The target is a Tsi6 domain-containing protein from Pseudomonas.

Target sequence: MITIRSTQMDALQRERYLKYARRLVPEVQNSCSVMVQAETENTLLEKILLNLQQAEQYGLFEDRHTKVFVECCFLLGADFHLQPDINKVLNSEGLTADMKVFQMLKKIDASFI

Starting nanobody, numbered sequentially along the chain: QVQLQESGGGSVQAGGSLTLSCAASGYDFPDSSTGWFRQAPGKENEGVAAIYTRKSKITYADSVKGRFTISRDNAKDTVYLRMNSLKPEDTAIYYCASINVNIRSYTLSFYWGQGTQVTVSS

Modelled complex:
């Protein structure tokens, strides 16, 4: 059961996510071009919102961390973060968000297929 | 500006072979990793093969291991994908991409070619 306070905070957080996700749409269309060329703006927005929620579950909240996480989802697949080596890094309680993204990208640079 | 030009696509019967080429221009090609990706109609883009400049490493998707071979000719700034024992399931538009990861700036960039069609008939 969502509480009244939780519902008000959820709505505020959704509004912030939506504003950010809308800004990301043209950026993703540019940076992920071939991978998203068949997406409508609405389907792209929906996918970006899901990707942002997943990034938050890994402790990634800042734009510079979430943008590249979202881009990885489109460029490498929506489940790229479930690959064992990457998932271990993203779930590490001993790493800051910066170190998570650094280590994630290091693993991608070494093997993206 | 990086420009990639795929060539070598076409139609072939199942069991046949094709070799795709990805020629780069206007860029320092040996410093970038190159990947081949494919997209069948109505399906998501999937990675096929990659050659990694920094590690002298090659990877393949499981679905093509033993049938496809990626190679690089730095003198011609060209990456090749030799495709043997082709199956109807290999029918797709094949894209090459130059992949750059800048870990310090948190940037992942793909520079794509225009794509080349491969059609494998049964």
């Amino acid at each position: 059961m969502i509480t009244i306070r939780s519902t008000q905070m959820d709505a505020l957080q959704r509004e912030r996510y939506l504003k950010y996700a809308r800004r990301l749409v043209p950026e993703v269309q540019n940076s992920c071009s071939v991978m998203v060329q068949a997406e409508t703006e609405n389907t792209l927005l929906e996918k970006i919102l899901l990707n942002l929620q997943q990034a938050e579950q890994y402790g990634l909240f800042e734009d510079r961390h979430t943008k590249v996480f979202v881009e990885c989802c489109f460029l490498l697949g929506a489940d790229f973060h479930l690959q064992p080596d990457i998932n271990k890094v993203l779930n590490s309680e001993g790493l800051t968000a910066d170190m998570k993204v650094f280590q994630m990208l290091k693993k991608i640079d070494a093997s993206f297929i | 500006q990086v420009q990639l030009q795929e060539s070598g696509g076409g139609s072939v019967q199942a069991g046949g072979s094709l070799t795709l080429s990805c020629a780069a221009s206007g860029y320092d090609f040996p410093d970038s990793s190159t990947g081949w990706f494919r997209q069948a109609p109505g399906k998501e883009n999937e990675g096929v093969a990659a050659i990694y400049t920094r590690k002298s490493k090659i990877t393949y998707a499981d679905s093509v291991k033993g049938r496809f071979t990626i190679s690089r000719d730095n003198a011609k700034d060209t990456v090749y994908l030799r495709m043997n024992s082709l199956k109807p399931e290999d029918t797709a538009i094949y894209y090459c991409a130059s992949i750059n990861v800048n870990i310090r700036s948190y940037t992942l960039s793909f520079y794509w070619g225009q794509g080349t069609q491969v059609t494998v008939s049964s």

All structures and binding outcomes described here are computed rather than measured.

With A50S in CDR2 and I99T in CDR3, the binder is predicted to bind the target far less avidly. In the starting design, the first baseline, A50 packs against target F112 and I113, and I99 against target F112. The mutant has no reliable pose. Both mutations bring hydroxyls to the target's hydrophobic C-terminus, a plausible mismatch.

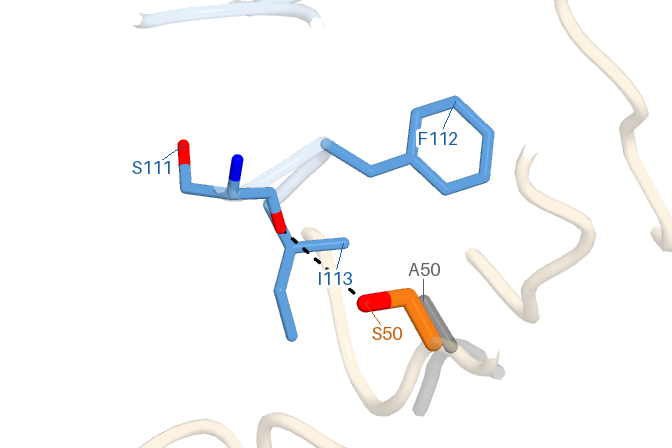
A50S beside target S111, F112 and I113, with the old side chain gray, the new one orange and target residues blue. In every panel, a dashed line is a polar contact in that particular model; a bond that most other predictions lack is treated as absent in the text.

The next round evaluates T59S in CDR2 with Y106R and T107Y in CDR3. This binder is predicted to bind far more weakly than the baseline. The two threonines only graze the target, but Y106 lies against target R64, H65, D98, V101 and L105 and hydrogen-bonds to D98. Arginine may suit that partly hydrophobic site poorly, especially beside target R64, though no dependable pose emerges to check this.

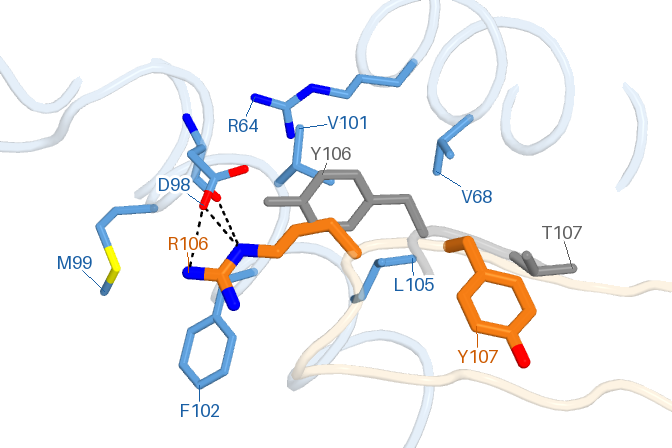
Y106R and T107Y near target R64, D98, V101 and L105.

Following Y52I and T53R in CDR2, together with Y106L, the modelled complex is less stable. Y52 hydrogen-bonds to the backbone of target F112 and I113. Isoleucine keeps the packing on target A110 to F112 but cannot make those bonds, and binder K57 also loses its bond to the backbone of target A110. L106 gives up the bonds to target D98 while reaching target F102, and R53 merely brushes target D109. Either loss of tyrosine bonds could be responsible.

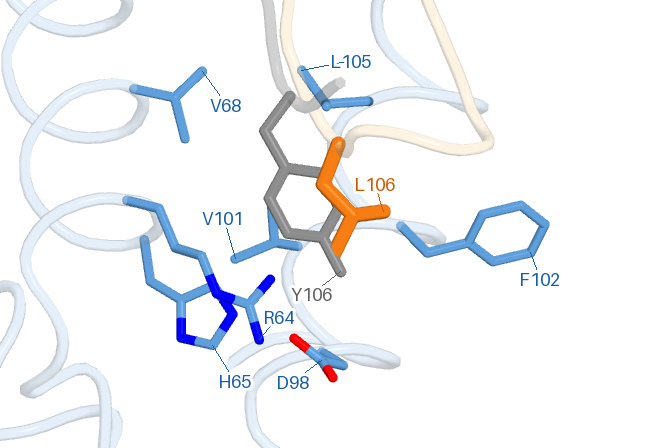
Y106L among target R64, D98, V101 and F102.

In silico, Y52I with R54G in CDR2 and I99L should lower affinity for the target. L99 packs on target F112 as isoleucine does, and position 54 has little contact either way. I52, however, now only skims the target, and the K57 bond again disappears. Because binder Y106 is intact here, suspicion falls on the loss of Y52.

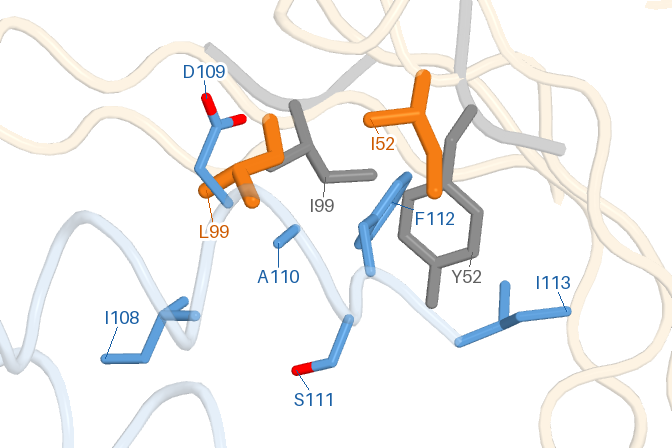
Y52I and I99L beside target I108 to I113.

What happens to predicted binding with T59I and the CDR3 mutations I103Y and T107E is that it goes down. I59 gains packing on target I113, and Y103 keeps the isoleucine's contacts with target F102, L105 and K106 while adding a hydrogen bond to target D109. E107 has no steady partner, and binder L108 leaves target C72. These mostly favorable-looking contacts do not explain the decline.

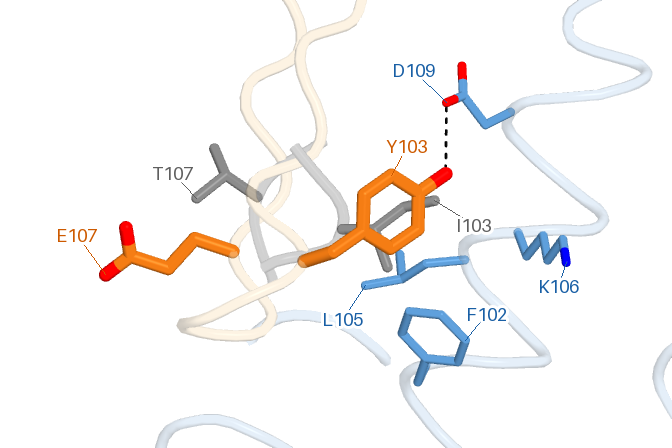
I103Y and T107E near target F102, L105, K106 and D109.

With Y52T and I103E, the binder is expected to hold the target less avidly. The short threonine hardly reaches the target's tail and loses the tyrosine's backbone bonds. E103 still lies on target F102, L105 and K106, but puts a negative charge close to target D109. Repulsion there may compound the loss at binder position 52.

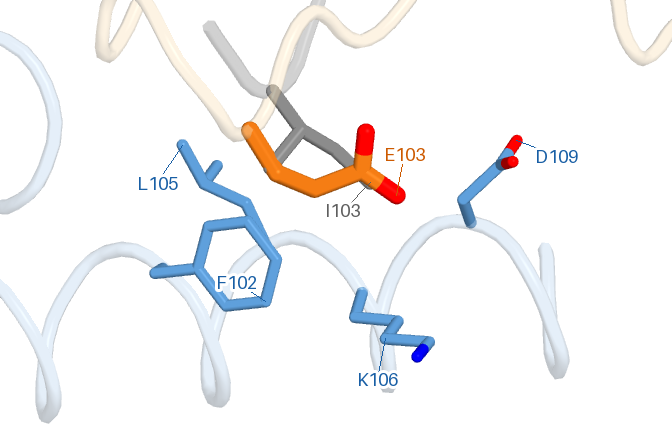
I103E beside target F102, L105, K106 and D109.

Y52R is evaluated next, with V101A in CDR3. This binder is expected to bind much more weakly than the baseline. Binder V101 packs on target L105 and D109, and alanine offers less surface for that job, while arginine replaces a rigid ring with a flexible, charged chain. With no reliable pose, either cause remains conjecture.

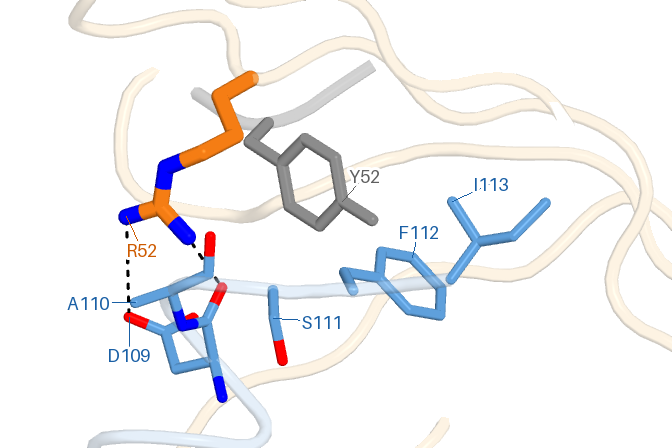
Y52R near target D109 to I113.

Following Y52T, Y106L and T107S, the complex is computed to be less stable. T52 packs only on target S111, L106 rests on target D98 and F102 without hydrogen bonds, and S107 remains marginal. Binder K57 loses its bond, and I103 slips off target L105 and K106, so the grip appears to loosen in both CDR2 and CDR3.

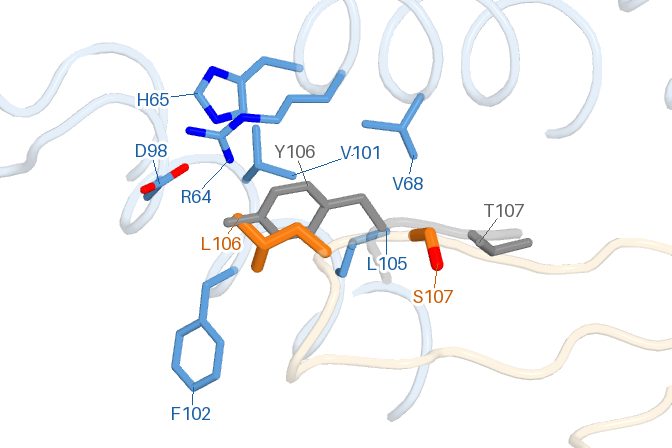
Y106L and T107S near target R64, D98, F102 and L105.

In silico, I103R and L108F, both in CDR3, should sharply lower affinity. The binder shifts on the target. R103 retains only target F102, and F108 trades target C72 and L75 for V68 and L105. Binder S33, in CDR1, also comes off target F112. The bulkier ring or the new charge may be hard to accommodate in the original orientation.

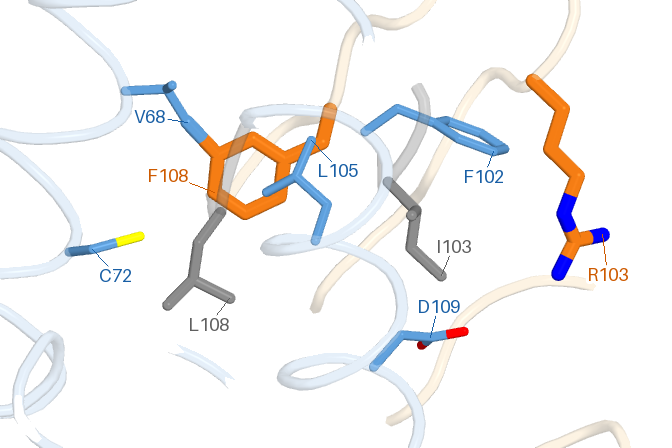
L108F and I103R near target V68, C72, F102, L105 and D109, with the old binder laid onto the new pose.

With Y52I, Y106L and the CDR3 mutation F110Y, what happens to modelled binding is that it falls. Y110 extends its packing from target L75 to L76 and F112, and L106 lies on target V101 and F102. Yet the hydrogen bonds of both original tyrosines and of K57 are gone, and the added packing apparently cannot make up for them.

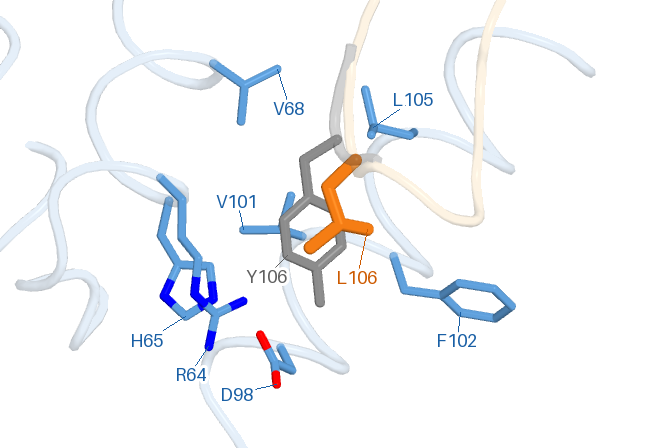
Y106L near target D98, V101, F102 and L105.

With Y52F, R54A and V101I, the binder is predicted to bind far less avidly. No trustworthy pose is found. Phenylalanine keeps the ring of Y52 but lacks its hydroxyl, so the result fits a need for the bonds to the target's backbone. The two accompanying mutations prevent a firm assignment.

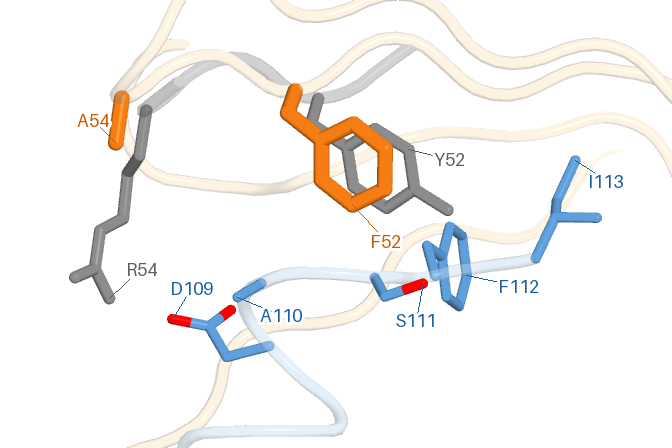
Y52F and R54A near target D109 to I113.

The next round evaluates I99L, V101I and F110V, all in CDR3. This binder is predicted to bind more strongly than the baseline, and replaces it. L99 stays on target F112, the larger I101 adds target I108 to its contacts with L105 and D109, and the smaller V110 still reaches target L75. Binder Y106 gains target F102, and framework W112 gains target L75. Better hydrophobic fit is a likely reason. I99L and V101I each appeared earlier in a weaker design, but there Y52 had been replaced.

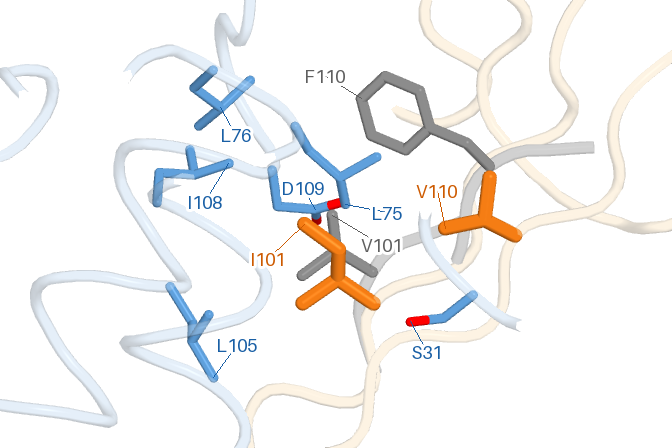
V101I and F110V near target L75, L105, I108 and D109.

Following T34M in CDR1, A50K and I103L, the predicted complex is less stable. L103 keeps the isoleucine's partners, and M34 makes no lasting contact. K50, however, abandons target F112 and I113, and binder S33, F37 and Y52 all lose their packing on target F112. A long, charged side chain probably disrupts the pocket that holds the target's tail.

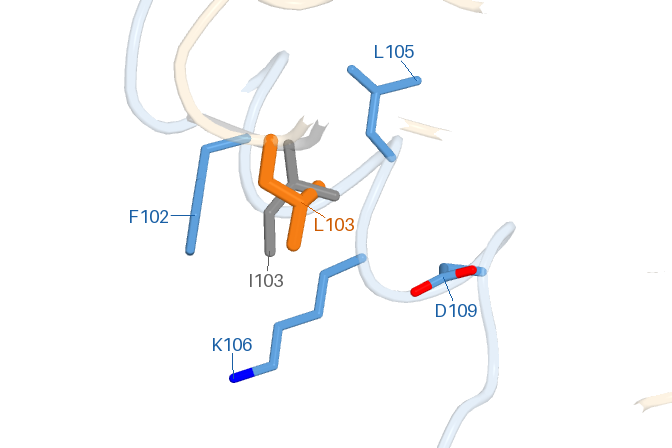
I103L beside target F102, L105, K106 and D109.

In silico, I103Y, Y106L and T107S should raise affinity, and all three enter the baseline. Y103 covers target F102, L105 and K106 and hydrogen-bonds to D109. L106 surrenders the bonds to target D98 but still packs on target D98, V101, F102 and L105, while S107 only grazes the surface. Those bonds therefore seem dispensable here, and each earlier design with Y106L also lacked Y52. I103Y has likewise appeared in a weaker design, so the gain belongs to the combination.

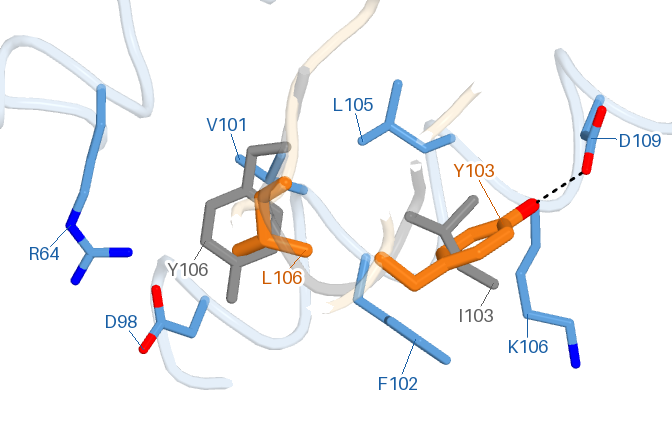
Y106L and I103Y near target D98, V101, F102, L105, K106 and D109.

What happens to computed binding with Y103S and L106E is that it drops steeply. Serine touches only target F102 and loses the bond to target D109. E106 forms a salt bridge with target R64 and a hydrogen bond with H65, but sits near the like-charged target D98 and leaves F102 and L105. The new polar contacts seem poor compensation for uncovering this hydrophobic helix face.

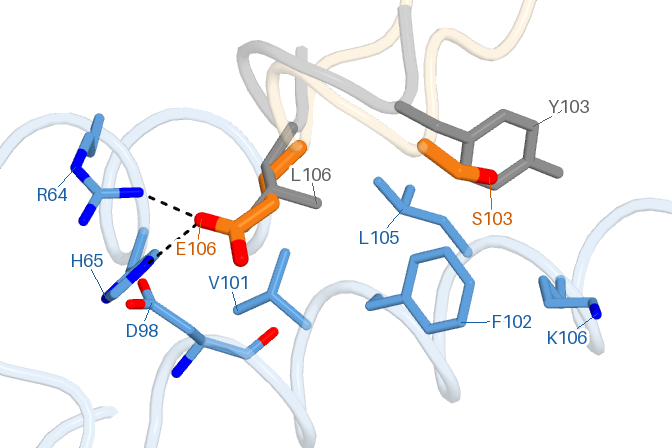
L106E and Y103S near target R64, H65, D98, F102 and L105.

With F29E and S33T in CDR1, the binder is predicted to bind more avidly, and both mutations are kept. Position 29 has no steady target contact before or after. T33 packs on target F112 as serine does, with an extra methyl group. Binder A97 gains target F112 as A50 loses it, and L99 reaches target I108. A snugger fit around the tail is plausible, though neither mutation is tested alone.

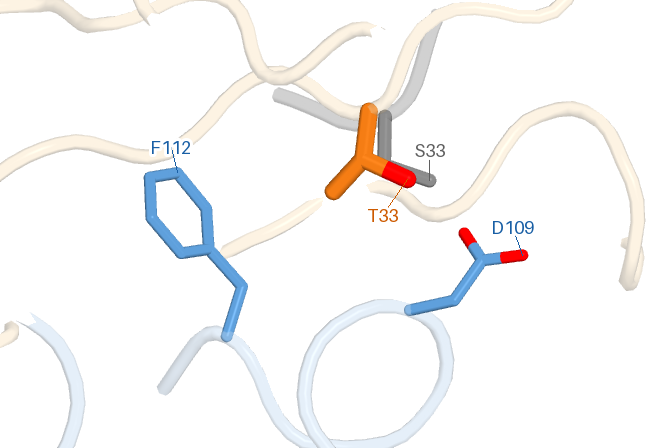
S33T beside target D109 and F112.

This design is the best overall, and is predicted to bind far better than the starting nanobody, with a confidently modelled interface. It carries F29E, S33T, I99L, V101I, I103Y, Y106L, T107S and F110V.

Final sequence: QVQLQESGGGSVQAGGSLTLSCAASGYDEPDSTTGWFRQAPGKENEGVAAIYTRKSKITYADSVKGRFTISRDNAKDTVYLRMNSLKPEDTAIYYCASLNINYRSLSLSVYWGQGTQVTVSS

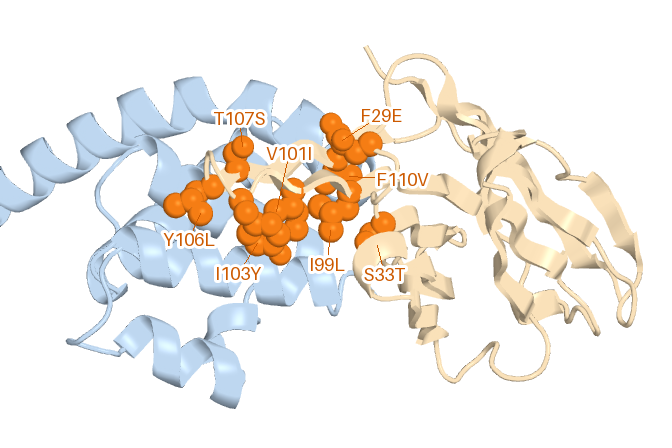
The whole final complex, with the target pale blue, the binder pale orange and side chains that differ from the start as orange spheres.

The predictions favor a binder that encloses the target's C-terminal F112 and I113 with uncharged side chains, here T33, F37, A50, A97 and L99. They also favor tyrosine at binder position 52, bonded to the backbone of that tail. Every design that replaces it fares worse, as do those with serine or lysine at position 50, though always alongside other mutations.

Along the target helix from D98 to D109, the preference is for hydrophobic CDR3 side chains: isoleucine at binder position 101, leucine at 106 and 108, and at 103 a tyrosine that both packs and bonds to target D109. Valine suffices at binder position 110 against target L75, while framework N45, Y95 and W112 lie against target V34 and its neighbors. The predictions argue against charged residues at binder positions 103 and 106, even when a salt bridge forms, and against trading away the Y52 hydrogen bonds for extra packing elsewhere.